Scientist: The target is a folate receptor-like domain-containing protein from Hologalegina, possibly just one domain of it.

Target sequence: MGYGFLLLLILFHPFLPHSSGKPSGVCVSQGGRFAPFKSEGSPPKKGPKDLTLCWVFRKKTCCDIAHTHPALLSVRKLASTGEASQECLHLWELLECSICDPRVGTRPGPPLVCASLCERIFEACSNAYFSMDVKTQLLAPCGVNDFVCGRAAEWASNGTDLCAAAVFE

Starting minibinder: QSKKDIILKAVEKKNGSKEQAEAFIDYMIENDYYDEDDDDEYDSEDEMIDFYGKAFIQFLYYNGLATENQ

Folding the sequences together gives this model.
Amino acid sequence: MGYGFLLLLILFHPFLPHSSGKPSGVCVSQGGRFAPFKSEGSPPKKGPKDLTLCWVFRKKTCCDIAHTHPALLSVRKLASTGEASQECLHLWELLECSICDPRVGTRPGPPLVCASLCERIFEACSNAYFSMDVKTQLLAPCGVNDFVCGRAAEWASNGTDLCAAAVFE
Amino acid sequence: QSKKDIILKAVEKKNGSKEQAEAFIDYMIENDYYDEDDDDEYDSEDEMIDFYGKAFIQFLYYNGLATENQ
Repeated sequence: MGYGFLLLLILFHPFLPHSSGKPSGVCVSQGGRFAPFKSEGSPPKKGPKDLTLCWVFRKKTCCDIAHTHPALLSVRKLASTGEASQECLHLWELLECSICDPRVGTRPGPPLVCASLCERIFEACSNAYFSMDVKTQLLAPCGVNDFVCGRAAEWASNGTDLCAAAVFE
Repeated sequence: QSKKDIILKAVEKKNGSKEQAEAFIDYMIENDYYDEDDDDEYDSEDEMIDFYGKAFIQFLYYNGLATENQ
């Protein structure tokens, strides 16, 4: 009863709701990788018809083109070297789109990215190349014109550290 | 044509099962993404099918439901 039960409780903590904070019901700008919401202070709503990329969230989102266009460019850059698998591209796209989830976009505080998603990205993108963006100081896909490129493991020890380097300031 | 029929067509084009289509519809309803009245925003049935197909694939990956065939 001792070790098994205690280990189960420990394991359940990482899998508690992906939205651990209390949603405010209105869009709250998050900072870091993500542009401020034009809709800040308003409830999430249907995104514009020309919302690109983050289609799963279009029907109810805080996002607009200011969020999805940089996400599209980031995914294209990741694809440009030919080293990222299809799974890597899909998962990176979802990281870039994570702020468009209304549960994330209405939560005050730093963006909450699921640890299991981050570990999947780290595994799937192991052959892809990243660099530190000089303007944002955040980890981003490396393209053919970037000087200092490294694989995910050269920048982070695990998926949680990778997401922290890519999303948080 | 009903929105459910369009979503089923979109899922089929992405090699999804009926069970995955039902899970996708349930996901949209649970999150208040399902709106019978938004068909007016699309120029054609093909445009709607394309949109829901893309959203379905993202739904699978975002919720950890994607399989080796997707």

How does the binder sit?

Colleague: Every structure and outcome here is a computed prediction, not a measurement. The binder's third helix lies against target Trp55, Val56, Phe57 and Leu94, while its acidic loop meets target Lys46, Lys49, Arg58 and Lys59.

Scientist: The first step is Y33I+E41L. Binder Tyr33 rests against target Lys59, Lys60 and Pro102, and binder Glu41 forms salt bridges with target Lys46 and Arg58. Does predicted binding go down?

Colleague: Yes, sharply, and no reliable pose emerges. Lost charge pairing may contribute, but the mutations come together.

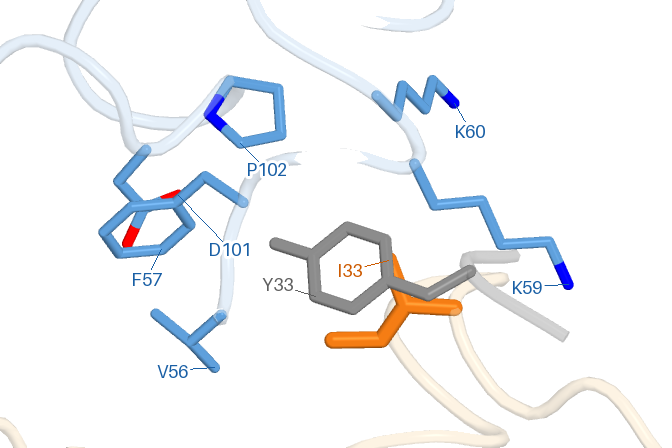
Y33I near target Phe57, Lys59, Lys60 and Pro102, with the old side chain gray, the new orange and target residues blue. Throughout, dashed lines are the polar contacts of just the one model drawn; some don't hold up in repeat predictions, and the text doesn't count them.

Scientist: Binder Tyr52 only grazes target Lys59. Suppose I say Y52F would impair recognition. True?

Colleague: True, predicted recognition suffers badly, with no settled pose. Only a hydroxyl goes, and that faint contact doesn't explain the loss.

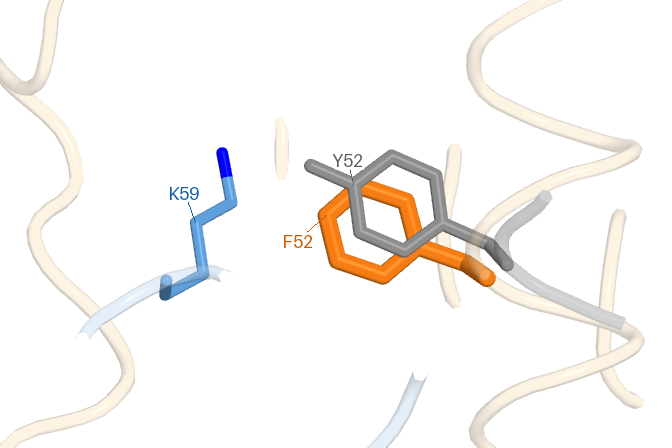
Y52F beside target Lys59.

Scientist: Binder Ala55 sits against target Trp55. Would A55Q make the binder better?

Colleague: Probably not; it looks far worse and has no dependable placement. Glutamine may be too long for the space.

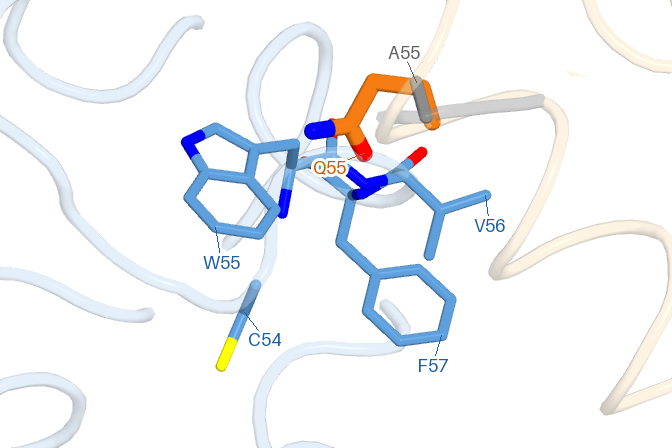
A55Q overlaid on the earlier pose, near target Trp55 and Val56.

Scientist: Binder Glu47 makes a salt bridge with target Lys49. Does E47I lower predicted binding?

Colleague: Yes, it drops, and the pose becomes uncertain. Isoleucine cannot pair with lysine's charge, which likely matters.

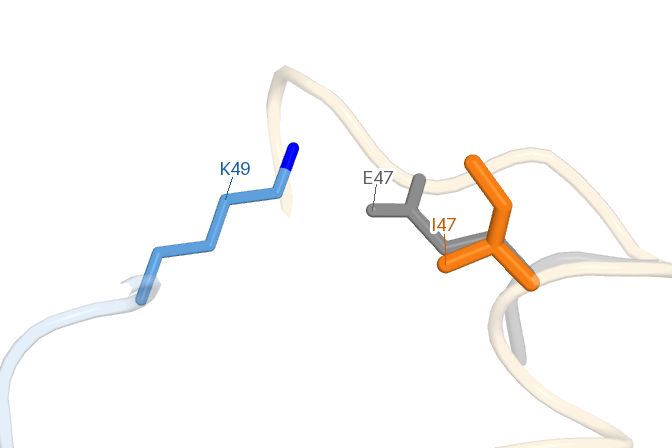
E47I overlaid on the earlier pose, beside target Lys49.

Scientist: E41Y+F59K replaces the binder's salt-bridging Glu41 and its Phe59, which brushes target Val56. Is it true that recognition would suffer?

Colleague: True, severely; the prediction finds no convincing pose. Removing an acid and adding a base could both suit this positive surface poorly.

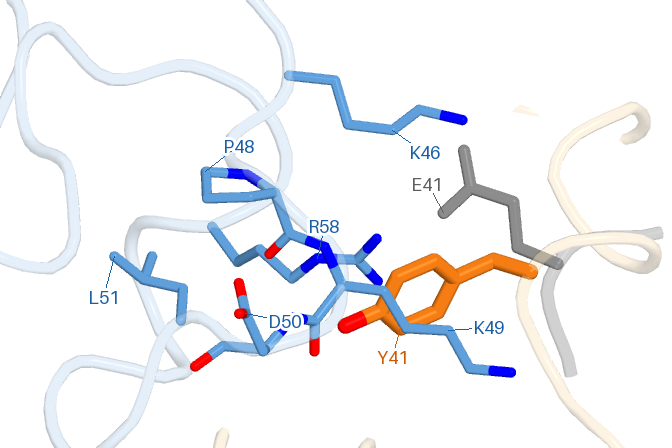
E41Y overlaid on the earlier pose, near target Lys46, Lys49 and Arg58.

Scientist: Binder Tyr62 lies against target Phe57 and Leu94 and hydrogen-bonds to target Asp101. Would Y62H help?

Colleague: Probably not; it looks much worse, without a trustworthy pose. Smaller, more polar histidine may neither cover the hydrophobic patch nor reach the aspartate.

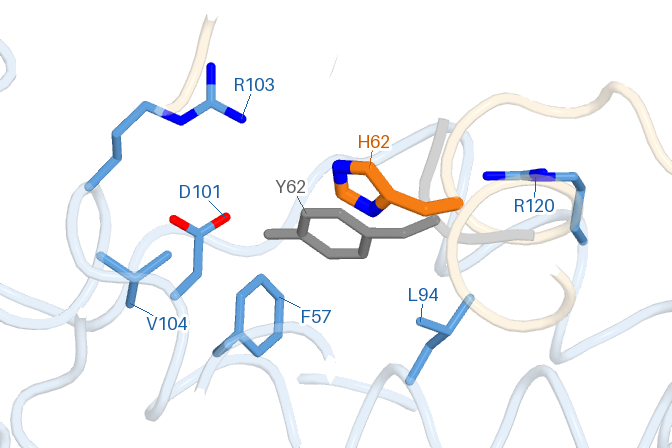
Y62H among target Phe57, Leu94 and Asp101.

Scientist: Binder Asp32 hardly reaches target Lys60, and binder Phe59 skims target Val56. With D32W+F59M, does predicted binding fall?

Colleague: Yes, it falls, and the placement is unclear. Such light contacts don't reveal which mutation is responsible.

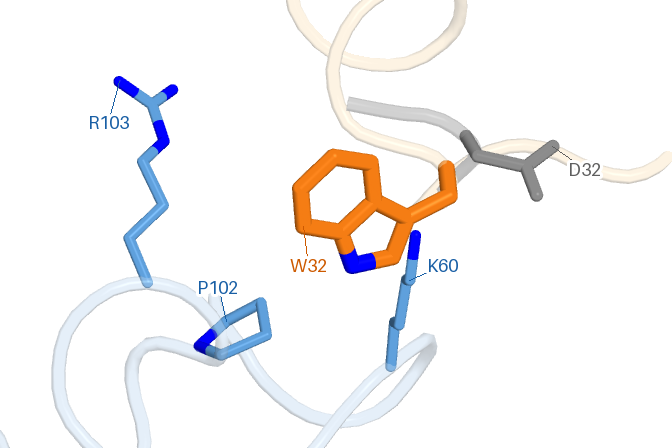
D32W overlaid on the earlier pose, near target Lys60, Pro102 and Arg103.

Scientist: Now E41L alone, at the binder acid that pairs with target Lys46 and Arg58. It would impair recognition: true?

Colleague: True, the predicted loss is large, with no firm pose. The carboxylate seems important. This mutation is damaging enough by itself that the first step says little about Y33I.

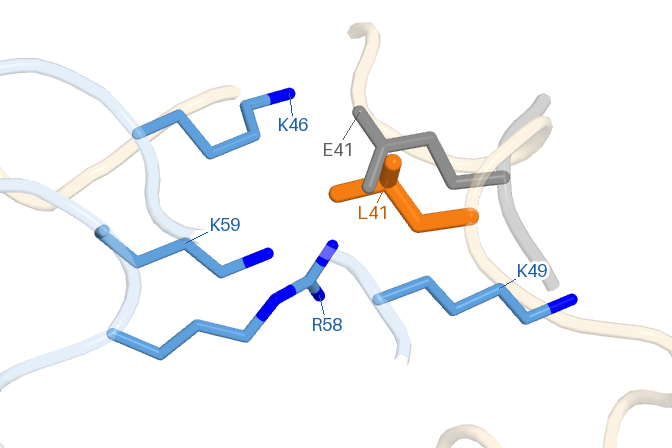
E41L overlaid on the earlier pose, among target Lys46, Lys49, Arg58 and Lys59.

Scientist: Binder Asp38 forms a salt bridge with target Lys59, and binder Ala55 touches target Trp55. Would D38F+A55N be an improvement?

Colleague: Probably not; it looks far worse and lacks a credible pose. Lost charge, crowding or both could be responsible.

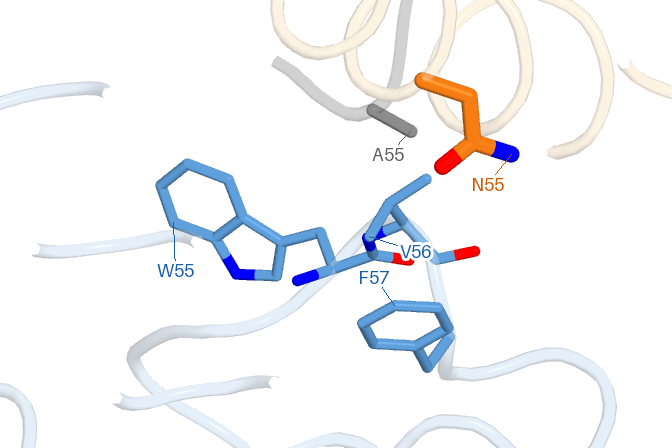
A55N near target Trp55, Val56 and Phe57.

Scientist: Next is E22Q+A55S. Binder Glu22, in the second helix, has no lasting target contact, while binder Ala55 meets target Trp55. Does predicted binding go down?

Colleague: No, it goes up, and this becomes the working design. Binder Ser55 still touches target Trp55, presumably being small enough to fit, and Gln22 stays clear of the target. Binder Tyr33 loses target Pro102. The contacts don't explain the gain, and neither mutation can be credited alone.

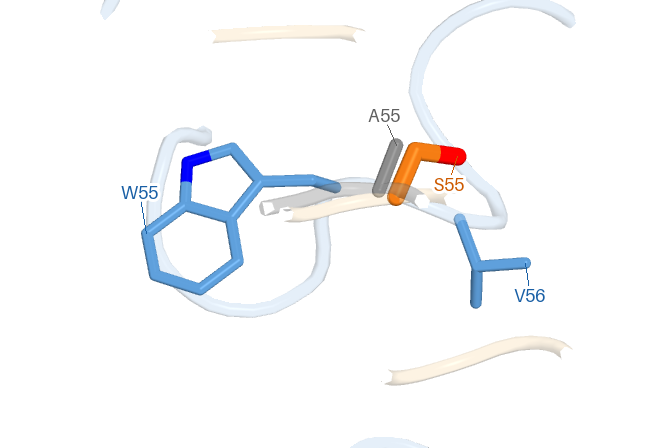
A55S beside target Trp55 and Val56.

Scientist: Binder Lys54 also leans on target Trp55. Say K54L would impair recognition. True?

Colleague: True, predicted recognition falls steeply, leaving the pose unresolved. Lysine's long, flexible chain may lie along the ring in a way branched leucine cannot.

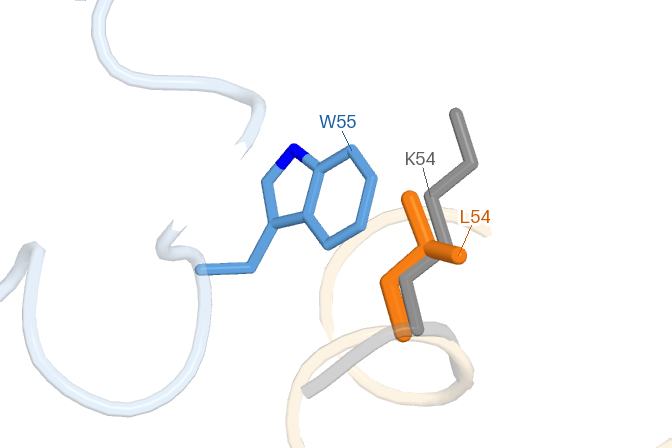
K54L overlaid on the earlier pose, beside target Trp55.

Scientist: Binder Tyr27, in the second helix, contacts target Val56. Would Y27W make the binder better?

Colleague: Probably, yes, and it joins the working design. Binder Trp27 reaches both target Val56 and Phe57, so the larger ring likely covers more hydrophobic surface. Binder Asp32 gains a salt bridge with target Lys60, and binder Tyr33 trades target Lys59 for Phe57 and Asp101, though binder Tyr42 loses its hydrogen bond to target Arg58.

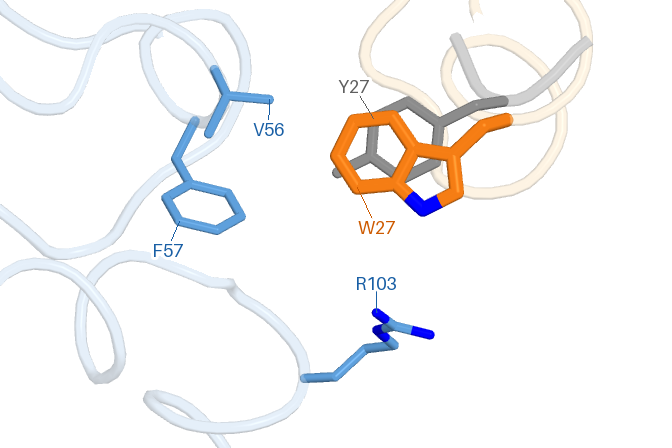
Y27W near target Val56, Phe57 and Arg103.

Scientist: Binder Ser55 nestles against target Trp55. Does S55L weaken predicted binding?

Colleague: Yes, greatly, and no clear pose remains. Polar glutamine and nonpolar leucine both fare badly here, suggesting that size is the limit.

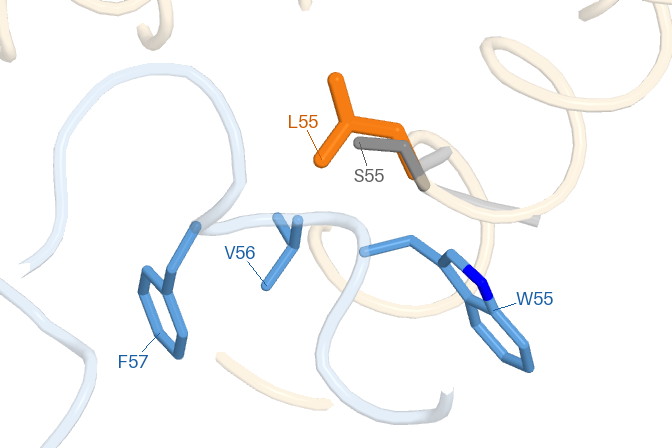
S55L overlaid on the earlier pose, near target Trp55, Val56 and Phe57.

Scientist: Binder Phe51 presses against target Trp55, Arg58 and Lys59. Is it true that F51L would impair recognition?

Colleague: True, heavily, in the prediction. The binder shifts, and its Leu51 touches target Thr52 and Trp55, leaving Arg58 and Lys59. The broad, flat ring probably helps hold the binder in register.

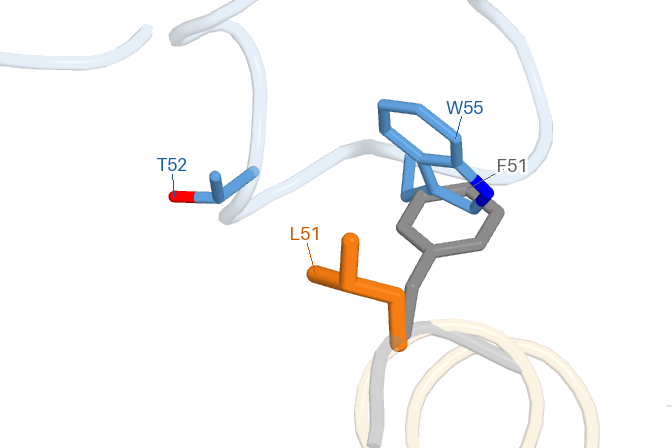
F51L near target Thr52 and Trp55, with the old binder overlaid on the new pose.

Scientist: F51Y+Q70E changes that same ring and binder Gln70, which has no persistent target contact. Would it help?

Colleague: Probably not; it looks worse. Binder Tyr51 keeps the packing and hydrogen-bonds to the backbone of target Trp55, while Glu70 stays free. However, binder Asp35 and Glu41 lose salt bridges to target Lys46 and Lys59, respectively. Those losses may outweigh the new bond, though either mutation could be the cause.

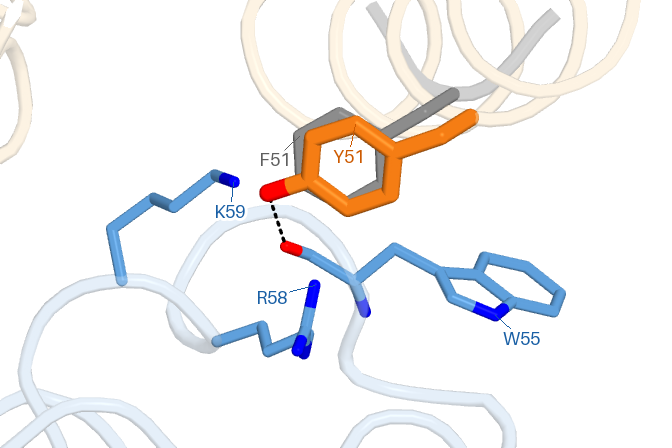
F51Y among target Trp55, Arg58 and Lys59.

Scientist: Binder Glu41 now pairs with target Lys46, Arg58 and Lys59. Binder Tyr61 lies on target Glu87, His90 and Leu91, with a backbone hydrogen bond involving target Arg120. Does E41Q+Y61K reduce predicted binding?

Colleague: Yes, by a lot, and the pose moves. Binder Gln41 scarcely reaches target Lys46, and binder Lys61 keeps only target His90. Losing the charge and losing the ring could each contribute.

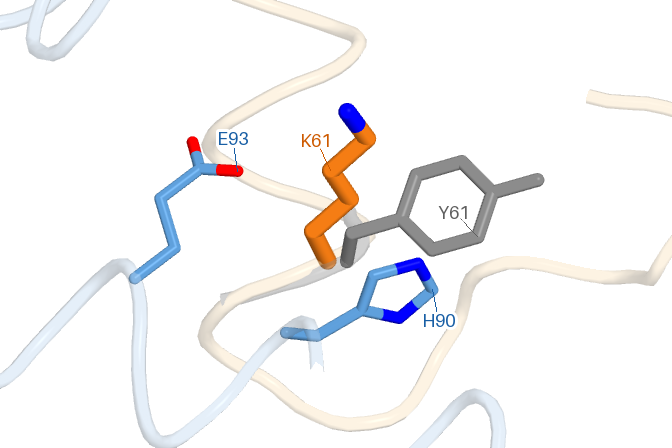
Y61K near target His90 and Glu93, with the old binder overlaid on the new pose.

Scientist: Binder Tyr33 now touches target Phe57, Lys60 and Pro102 and hydrogen-bonds to target Asp101. Y33M would impair recognition: true?

Colleague: Not true; predicted recognition improves, and the working design takes it up. Binder Met33 keeps target Phe57 and Pro102, giving up Lys60 and the hydrogen bond. Flexible methionine may fit that nonpolar spot more comfortably, though the contacts alone don't explain the gain.

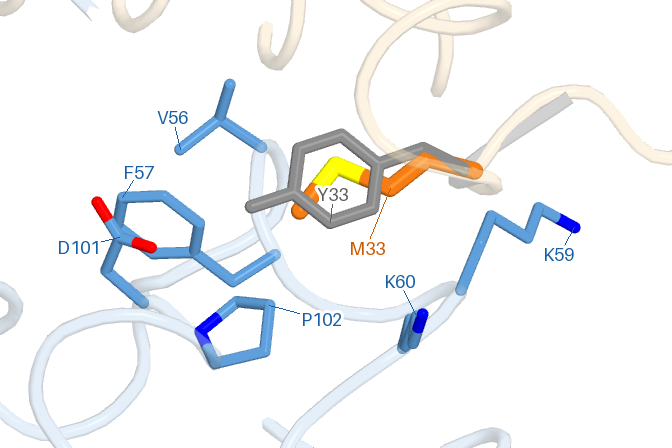
Y33M near target Phe57, Lys60, Asp101 and Pro102.

Scientist: Binder Phe59 only lightly touches target Val56. Would F59L make the binder better?

Colleague: Probably not; it looks worse. Binder Leu59 contacts target Phe12 and Val56, but binder Trp27 loses target Phe57 and binder Tyr62 loses target Leu117. Phenylalanine may support those neighboring rings.

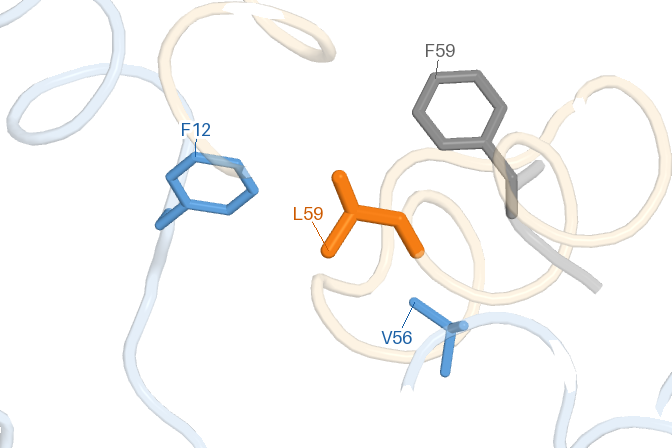
F59L near target Phe12 and Val56.

Scientist: Which design comes out best overall?

Colleague: The working design carrying E22Q+Y27W+Y33M+A55S. Its predicted binding is far better than the start's, and its interface is modelled with confidence.

Final sequence: QSKKDIILKAVEKKNGSKEQAQAFIDWMIENDMYDEDDDDEYDSEDEMIDFYGKSFIQFLYYNGLATENQ

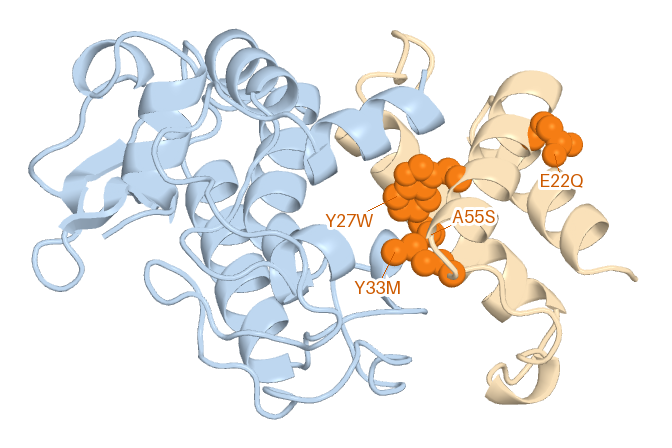
The final complex, with the target pale blue, the binder pale orange and side chains that differ from the start as orange spheres.

Scientist: So what does this target want from a binder?

Colleague: The predictions favor close hydrophobic packing beside an acidic loop. Target Trp55 suits binder Phe51, Lys54 and a small residue at 55. Target Val56, Phe57 and Pro102 suit the combination of broad Trp27 and flexible Met33. Binder Tyr62 spans target Phe57, Leu94 and Asp101, and binder Tyr61 covers target His90 and Leu91. Binder Gln58 hydrogen-bonds to the target's backbone and Glu93, though no step tests it.

Facing the target's lysines and Arg58, they favor acids, most clearly binder Glu41 and Glu47, with Asp32, Asp35 and Asp38 also forming salt bridges. They disfavor hydrophobic replacements at binder 41 and 47, bulk at 55, leucine at 54 and smaller side chains at 51 and 62. Binder Tyr52 and Phe59 also look worth keeping, despite how little target they touch.